Researcher: The target is a bacterial GrpB family protein.

Target sequence: MLTKDELDFLNKIPTDKKVHIYPFDPKVIGVAEDLIQSINDIYPDLEVKHMGASALGISGQNDIDIYAFSAPSDFDKFLPGLIKLFGGPFHRHETFCEWKFEREGFDVEFYLTTKDSETMQRQIKVFEILKDNKHLLGEYEKLKDSMNGESFKKYQEKKYEFYHKILDTK

Starting binder: SNLDPDSPEFHRIPNESFAILIEAGYSDEVLLLLLRGINASRETIDIEALLQKLERIVEEVPGASDEEMMEKLREAFEEVRQ

Co-folded model of the target and the binder:
């Protein structure tokens, strides 16, 4: 069922927070590509991926999720260049650093993160399944569309249940 | 610091502090020291007072070496600790 990390995140969501779902905006692709290129211009060997609903081309919160994958022991090698690009991170944790900013009207969430965590591996696997399966992607988009204006906590719970459903049946 | 940690304003002051060091030409090691100090003390320091101290250090010691600036930063973190 839900993991400890998923339950902990759900418990932090304010009960009155709502979610807003927007149609896919293709402008996000160019913005994400430009962000990745900026990172790879200074760190050509850093693995950087556009993920999330915007990378799948479906409805969502119109945010841009960018992940740079690195062992935590190497974070200090990359942090100065990323600070010069994006400013100081919002958080630095043992296994990831997080930035939040706006670019061309879109909210960007950027992570410098280990690839090896259970949470990150689950997110990668779900992304790849949805990318390769149009029926499941369509089901996921319908779930998102059905939740527009609804509780964010309930929306996140349904997303986690959907993730576990597809991981168990793949 | 009474700013909402999820707001853009919460991050503006740390970002201005990084910009001061970058514009003054300090090395990556100085940037990392600032980052580590902010992360270690985020809930226990007056981040606005830290920015003000950093502005004064750069103005008063414009030729400080990386090592001199790192020493000044360590002192500034101690002075703004709550």
């Amino acid at each position: 069922m839900l993991t400890k990390d998923e339950l902990d995140f759900l418990n932090k969501i304010p009960t009155d927070k709502k979610v807003h779902i927007y149609p896919f905006d293709p402008k996000v692709i160019g913005v994400a590509e430009d962000l990745i290129q900026s990172i790879n211009d200074i760190y050509p060997d850093l693995e950087v991926k556009h993920m999330g609903a915007s990378a799948l081309g479906i409805s969502g919160q119109n945010d841009i999720d960018i992940y740079a994958f690195s062992a935590p022991s190497d974070f200090d090698k990359f942090l100065p260049g990323l600070i010069k690009l994006f400013g100081g991170p919002f958080h630095r944790h043992e296994t990831f650093c997080e930035w939040k900013f706006e670019r061309e009207g879109f909210d960007v969430e950027f992570y410098l993160t280990t690839k090896d965590s259970e949470t990150m591996q689950r997110q990668i696997k779900v992304f790849e399944i949805l990318k390769d399966n149009k029926h499941l992607l369509g089901e996921y988009e319908k779930l998102k569309d059905s939740m527009n204006g609804e509780s964010f906590k309930k929306y996140q719970e349904k997303k986690y249940e959907f993730y576990h459903k597809i991981l168990d049946t793949k | 610091s009474n700013l909402d940690p999820d707001s853009p304003e919460f991050h503006r002051i740390p970002n201005e502090s990084f910009a001061i060091l970058i514009e003054a030409g300090y090395s990556d090691e100085v940037l990392l020291l600032l980052l580590r100090g902010i992360n270690a003390s985020r809930e226990t320091i007056d981040i606005e007072a830290l920015l003000q101290k950093l502005e004064r250090i750069v103005e008063e010691v414009p030729g400080a070496s990386d090592e001199e600036m790192m020493e000044k930063l360590r002192e500034a973190f101690e002075e703004v600790r709550q």

Modeller: Every structure and outcome here comes from computation, not from measurement.

Researcher: Would you expect tyrosine in place of the binder's Pro5, with glutamine in place of Phe18, to help it engage the target?

Modeller: No, it should hinder engagement badly. Pro5 only grazes target Phe90, while Phe18, in the first helix, rests against target Ile83 and Gly88. The mutant has no reliable docked position. Losing that hydrophobic ring is a plausible cause, but the replacements aren't tested separately.

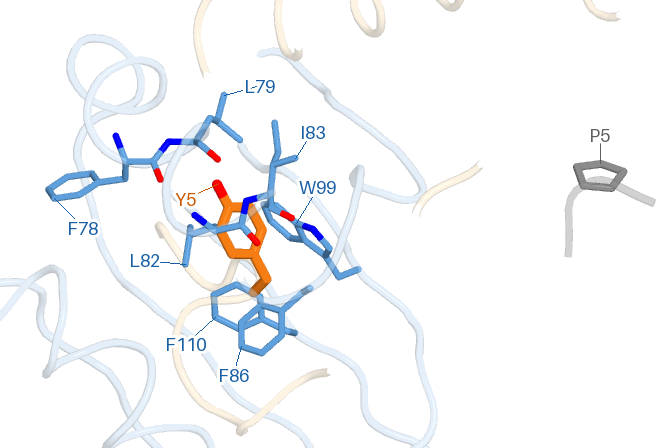
Tyrosine in place of Pro5, overlaid on the earlier pose near target Phe78, Leu79 and Ile83, with the old side chain gray, the new orange and the target blue. Dashes in these pictures mark polar contacts in a single prediction; some don't hold up in repeat predictions, and the text doesn't count them.

Researcher: With arginine in place of Lys53, is predicted binding tighter than the baseline's?

Modeller: No, it is essentially unchanged. Neither side chain makes lasting contact with the target from this spot in the third helix.

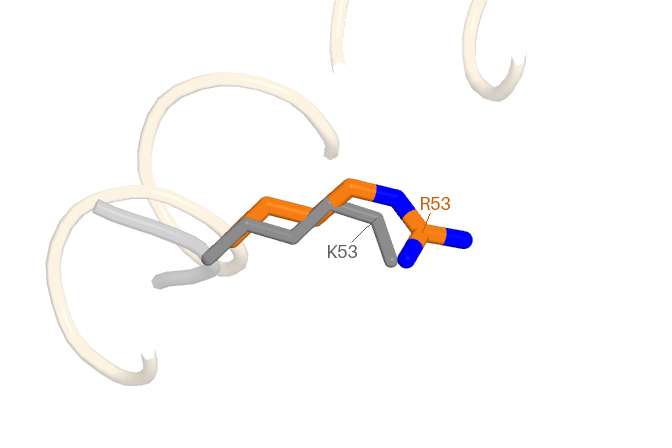
Arginine in place of Lys53, with no target residue close enough to draw.

Researcher: Does serine in place of Asp28, with tyrosine in place of Asn39, enhance predicted binding?

Modeller: No, it reduces it sharply, leaving the docking uncertain. In the second helix, Asp28 lies against target Pro80 and forms a salt bridge with Lys84, while Asn39 just brushes target Arg92. Serine gives up the charge and tyrosine adds bulk; either could be responsible.

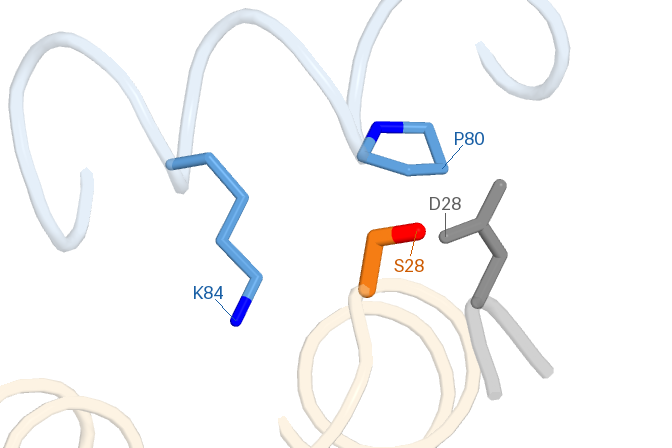
Serine in place of Asp28, beside target Pro80 and Lys84.

Researcher: Quick check on phenylalanine in place of His11: predicted gain, loss or wash?

Modeller: A wash. His11, in the first helix, leans on target Phe90, whereas phenylalanine finds no steady partner. The binder shifts, bringing its Leu3 against target Phe96 and Tyr111 and its Pro5 against target Phe9, which may compensate.

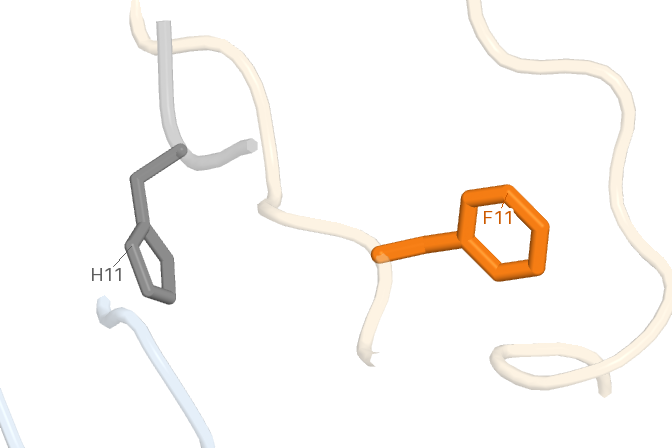
Phenylalanine in place of His11, with the old binder overlaid on the new pose and no target residue nearby.

Researcher: What's your verdict on glutamate in place of Leu35: a help, a hindrance or neither?

Modeller: Neither, in the prediction. From the second helix, Leu35 contacts target Leu79 and Pro89. Glutamate keeps Pro89, trades Leu79 for Ile83 and forms a salt bridge with target Arg92. That pairing may offset the lost hydrophobic character.

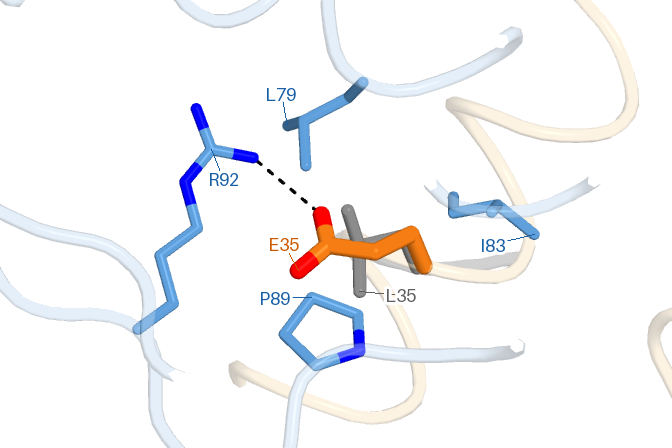
Glutamate in place of Leu35, among target Leu79, Ile83, Pro89 and Arg92.

Researcher: With phenylalanine in place of Leu31, is the mutant predicted to bind more tightly or more loosely?

Modeller: Much more loosely. Leu31, also in the second helix, hardly reaches target Lys84, yet with phenylalanine no dependable complex emerges. The ring may be too bulky, though that faint contact doesn't explain so large a loss.

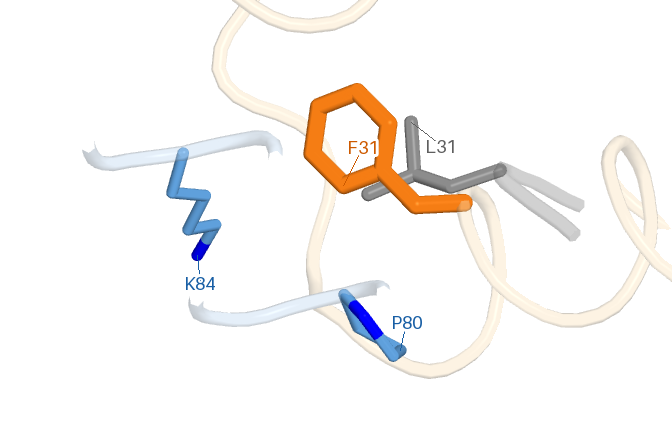
Phenylalanine in place of Leu31, beside target Pro80 and Lys84.

Researcher: Would you expect arginine in place of Asp28, with lysine in place of Arg36, to help?

Modeller: No, it should hinder binding severely, and the mutant's placement is unclear. The baseline has salt bridges from Asp28 to target Lys84 and from Arg36 to target Asp76. Lysine preserves the charge at 36, but arginine at 28 would face another positive group. I suspect that repulsion, without being able to isolate it.

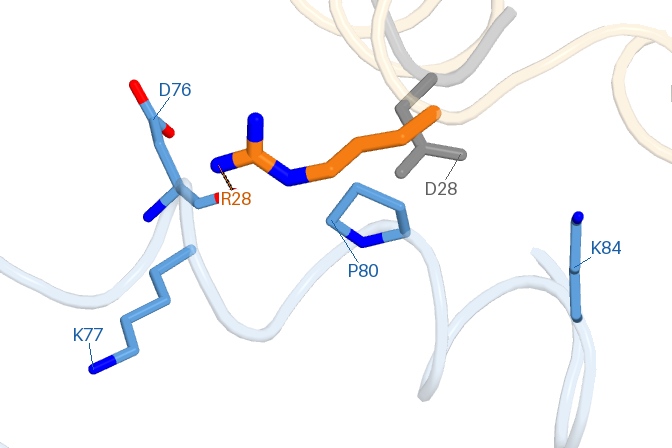
Arginine in place of Asp28, near target Asp76, Lys77, Pro80 and Lys84.

Researcher: Does isoleucine in place of Leu32 give tighter modelled binding?

Modeller: No, it is weaker, with no trustworthy pose. Leu32 nestles against target Asp76, Leu79 and Pro80. Isoleucine is similarly hydrophobic but branches nearer the backbone, so shape probably matters here.

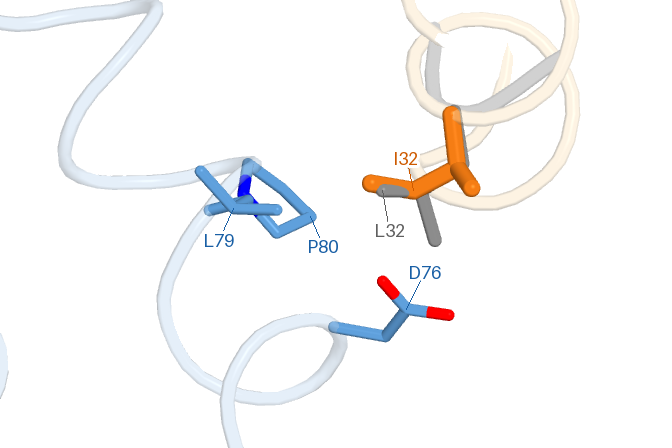
Isoleucine in place of Leu32, against target Asp76, Leu79 and Pro80.

Researcher: Does alanine in place of Pro5 enhance predicted binding?

Modeller: No, it is about the same, although the binder shifts. This loop position loses its faint touch on target Phe90, which apparently contributes little. The starting design remains the baseline.

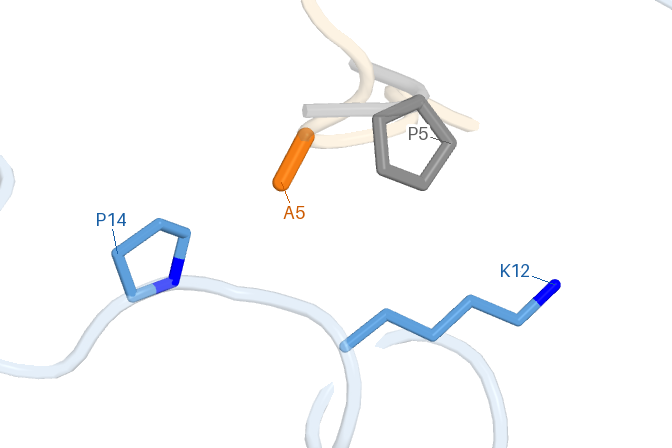
Alanine in place of Pro5, with the old binder overlaid on the new pose, near target Lys12 and Pro14.

Researcher: Methionine in place of the binder's Pro14: gain, loss or wash?

Modeller: A large predicted gain, and this becomes the baseline. Pro14, in the first helix, has no steady target contact, but methionine settles onto target Gly88. The binder's Arg42 also picks up contact with target Phe90 and a hydrogen bond to the Pro89 backbone. Glycine leaves the backbone exposed, which a long, flexible side chain could cover; removing proline may also steady the helix.

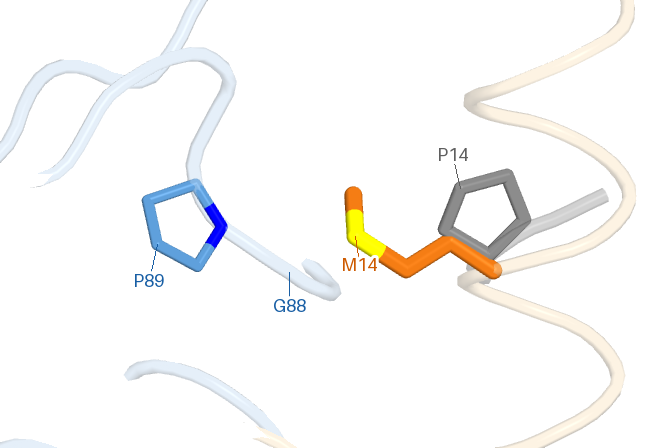
Methionine in place of Pro14, beside target Gly88 and Pro89.

Researcher: And your verdict on aspartate in place of Glu23?

Modeller: Neither help nor hindrance is predicted. Both acidic side chains stay clear of the target at this first-helix position.

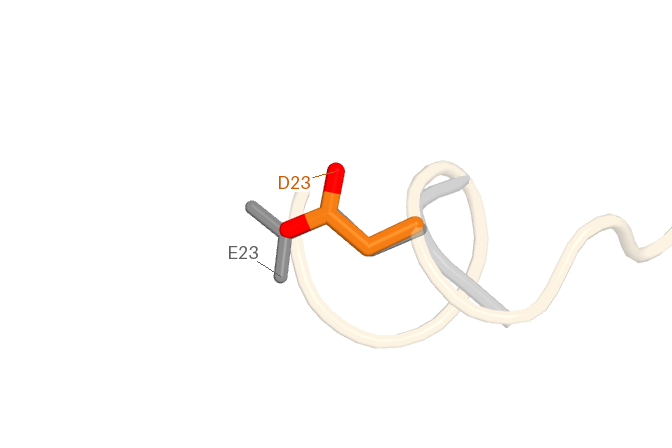
Aspartate in place of Glu23, with no target residue within drawing range.

Researcher: With leucine in place of Met14 and phenylalanine in place of Leu31, is modelled binding tighter or looser?

Modeller: Far looser. Leucine still meets target Gly88. Leu31 now rests on target Lys84, and phenylalanine keeps that contact and adds Pro80, so the contacts don't explain the loss. Phenylalanine's earlier showing makes it the suspect, but leucine at 14 isn't tested alone.

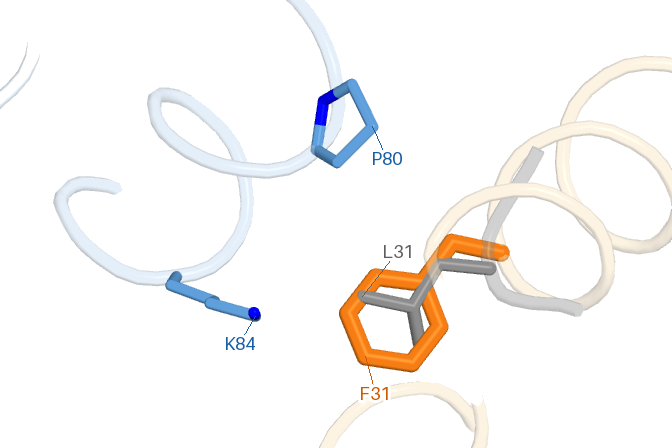
Phenylalanine in place of Leu31, with target Pro80 and Lys84.

Researcher: Would you expect glutamate in place of Asp6, with proline in place of Ile22, to help?

Modeller: No, it should hinder engagement greatly. The loop residue Asp6 hydrogen-bonds to target His91, whereas glutamate merely skims Phe90. Proline, like Ile22, touches target Lys84, but could distort the first helix. Despite new contacts from the binder's Pro5, Phe18 and Leu31, Met14 leaves target Gly88 and Arg42 loses its recent gains. Either replacement might be the cause.

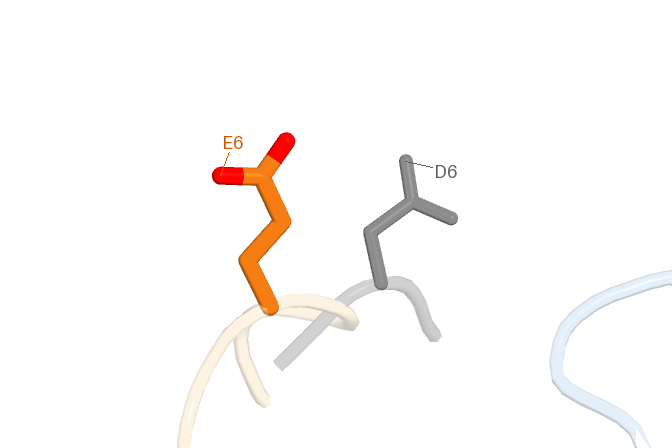
Glutamate in place of Asp6, with the old binder overlaid on the new pose and no target residue nearby.

Researcher: With glutamine in place of both His11 and Asn39, is binding predicted to beat the baseline?

Modeller: Yes, it is tighter, and both replacements are carried forward. Gln11 exchanges histidine's contact with target Phe90 for a hydrogen bond to the Gly88 backbone, a natural partner for an amide. Gln39 only brushes target Pro89 and Arg92. The binder's Asp6 now rests on target Phe90, while Arg42 trades its Pro89 bond and Phe90 packing for a hydrogen bond to His91. This mutant alone can't apportion the credit.

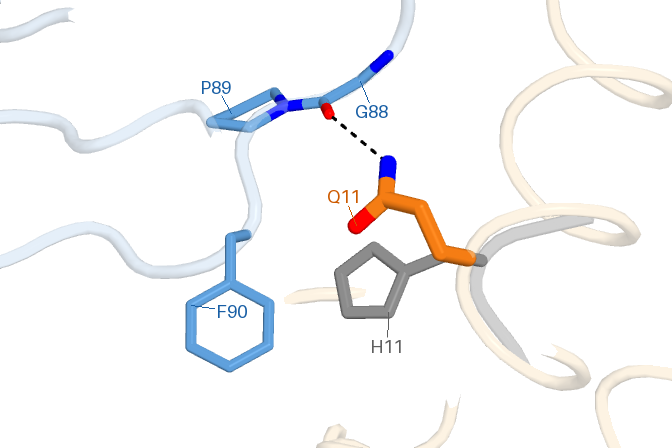
Glutamine in place of His11, beside target Gly88, Pro89 and Phe90.

Researcher: Does aspartate in place of Glu23, with asparagine in place of Gln39, enhance predicted binding?

Modeller: No, it is practically unaltered. Position 23 stays out of contact, Asn39 grazes target Arg92, and the binder's Arg42 switches from target His91 back to the Pro89 backbone. Since undoing the change at 39 seems harmless, Gln11 probably supplies the preceding gain. The baseline keeps Glu23 and Gln39.

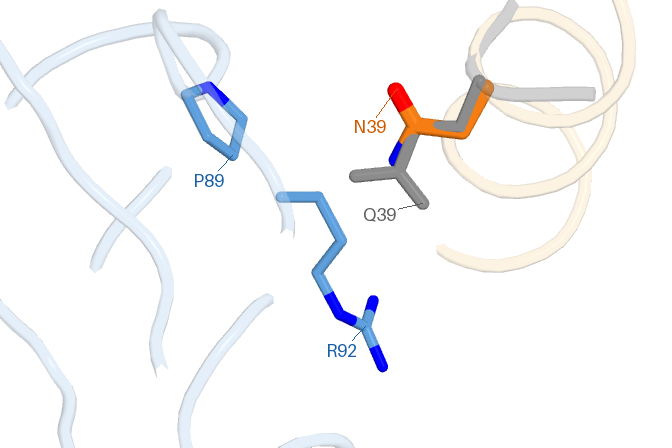
Asparagine in place of Gln39, near target Pro89 and Arg92.

Researcher: Asparagine in place of Asp28, with lysine in place of Gln39: gain, loss or wash?

Modeller: A predicted loss. Asn28 keeps target Pro80, but the salt bridge to Lys84 becomes a simple hydrogen bond. Lys39 presses on target Arg92, bringing like charges together, and the binder's Arg42 loses its bond to His91. Either charge change could hurt.

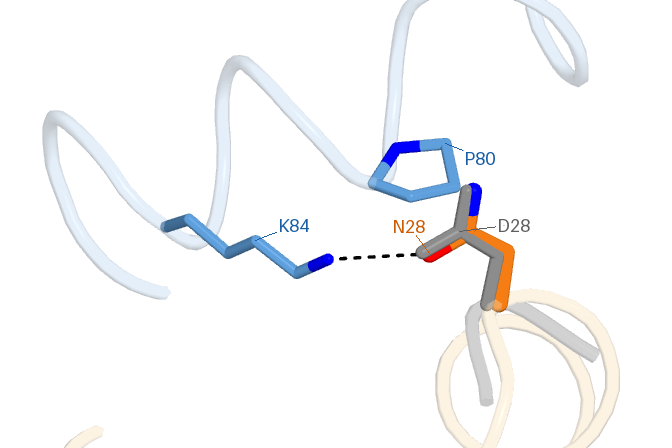
Asparagine in place of Asp28, beside target Pro80 and Lys84.

Researcher: Is arginine in place of Asn15 a help, a hindrance or neither?

Modeller: A major hindrance, by prediction. From the first helix, Asn15 fits against target Gly87 and hydrogen-bonds to the Gly88 backbone; arginine only glances off Phe86. The binder's Phe10 gains target Phe90, but Gln11 loses its bond to Gly88, and Asp6 loses Phe90 and His91. Arginine is probably too long for this close approach.

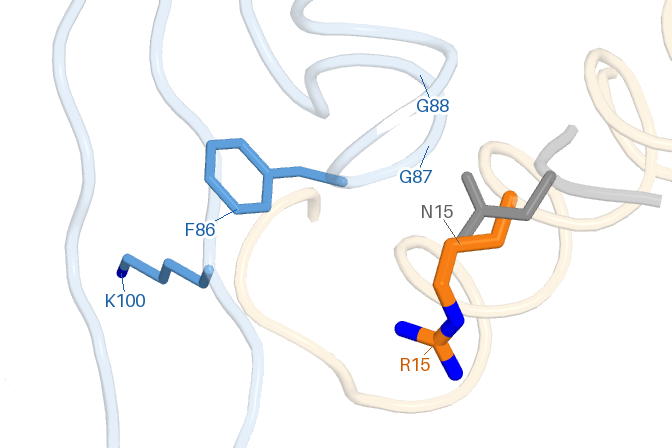
Arginine in place of Asn15, near target Phe86, Gly87, Gly88 and Lys100.

Researcher: With alanine in place of Leu31, is predicted binding tighter or looser?

Modeller: Looser. Leucine lies against target Lys84, and alanine no longer holds that contact. Given the phenylalanine mutants, this position seems to suit a medium-sized side chain.

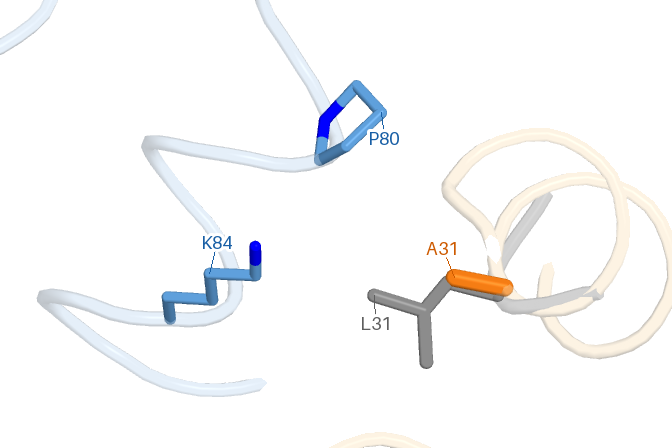
Alanine in place of Leu31, near target Pro80 and Lys84.

Researcher: Which design comes out best overall?

Modeller: The one with Gln11, Met14 and Gln39. It has a confidently modelled interface and is predicted to bind far better than the start.

Final binder: SNLDPDSPEFQRIMNESFAILIEAGYSDEVLLLLLRGIQASRETIDIEALLQKLERIVEEVPGASDEEMMEKLREAFEEVRQ

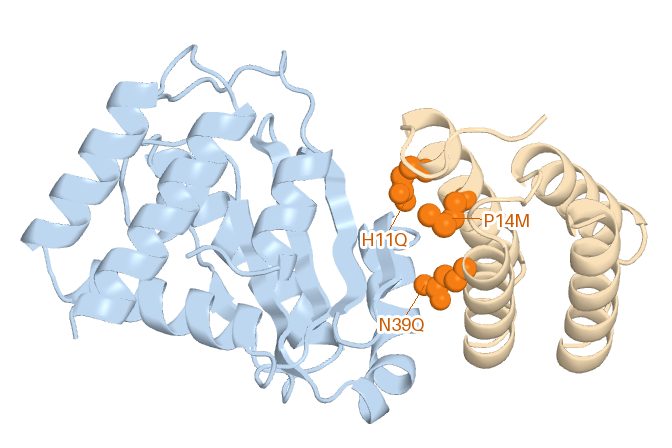
The final complex, with the target pale blue, the binder pale orange and side chains that differ from the start as orange spheres.

Researcher: So what does this target want from a binder?

Modeller: The predictions favor close cover of the target's Gly87–Pro89 loop: methionine at binder position 14, and the amides of Gln11 and Asn15 bonding to the Gly88 backbone. Beside it, the binder's Asp6 and Arg42 hold target Phe90 and His91.

Along the target's helix from Asp76 to Lys84, they favor leucines at binder positions 31 and 32. The best design also keeps hydrophobic Phe18 and Ile22, with Asp28 pairing with target Lys84 and Arg36 with target Asp76, though these four change only in double mutants. Binder positions 23 and 53 tolerate conservative replacements, and 35 accepts leucine or glutamate.

They argue against proline at 14, arginine at 15, phenylalanine or alanine at 31 and isoleucine at 32, and, less certainly, against proline at 22 or giving up the negative charge at 28.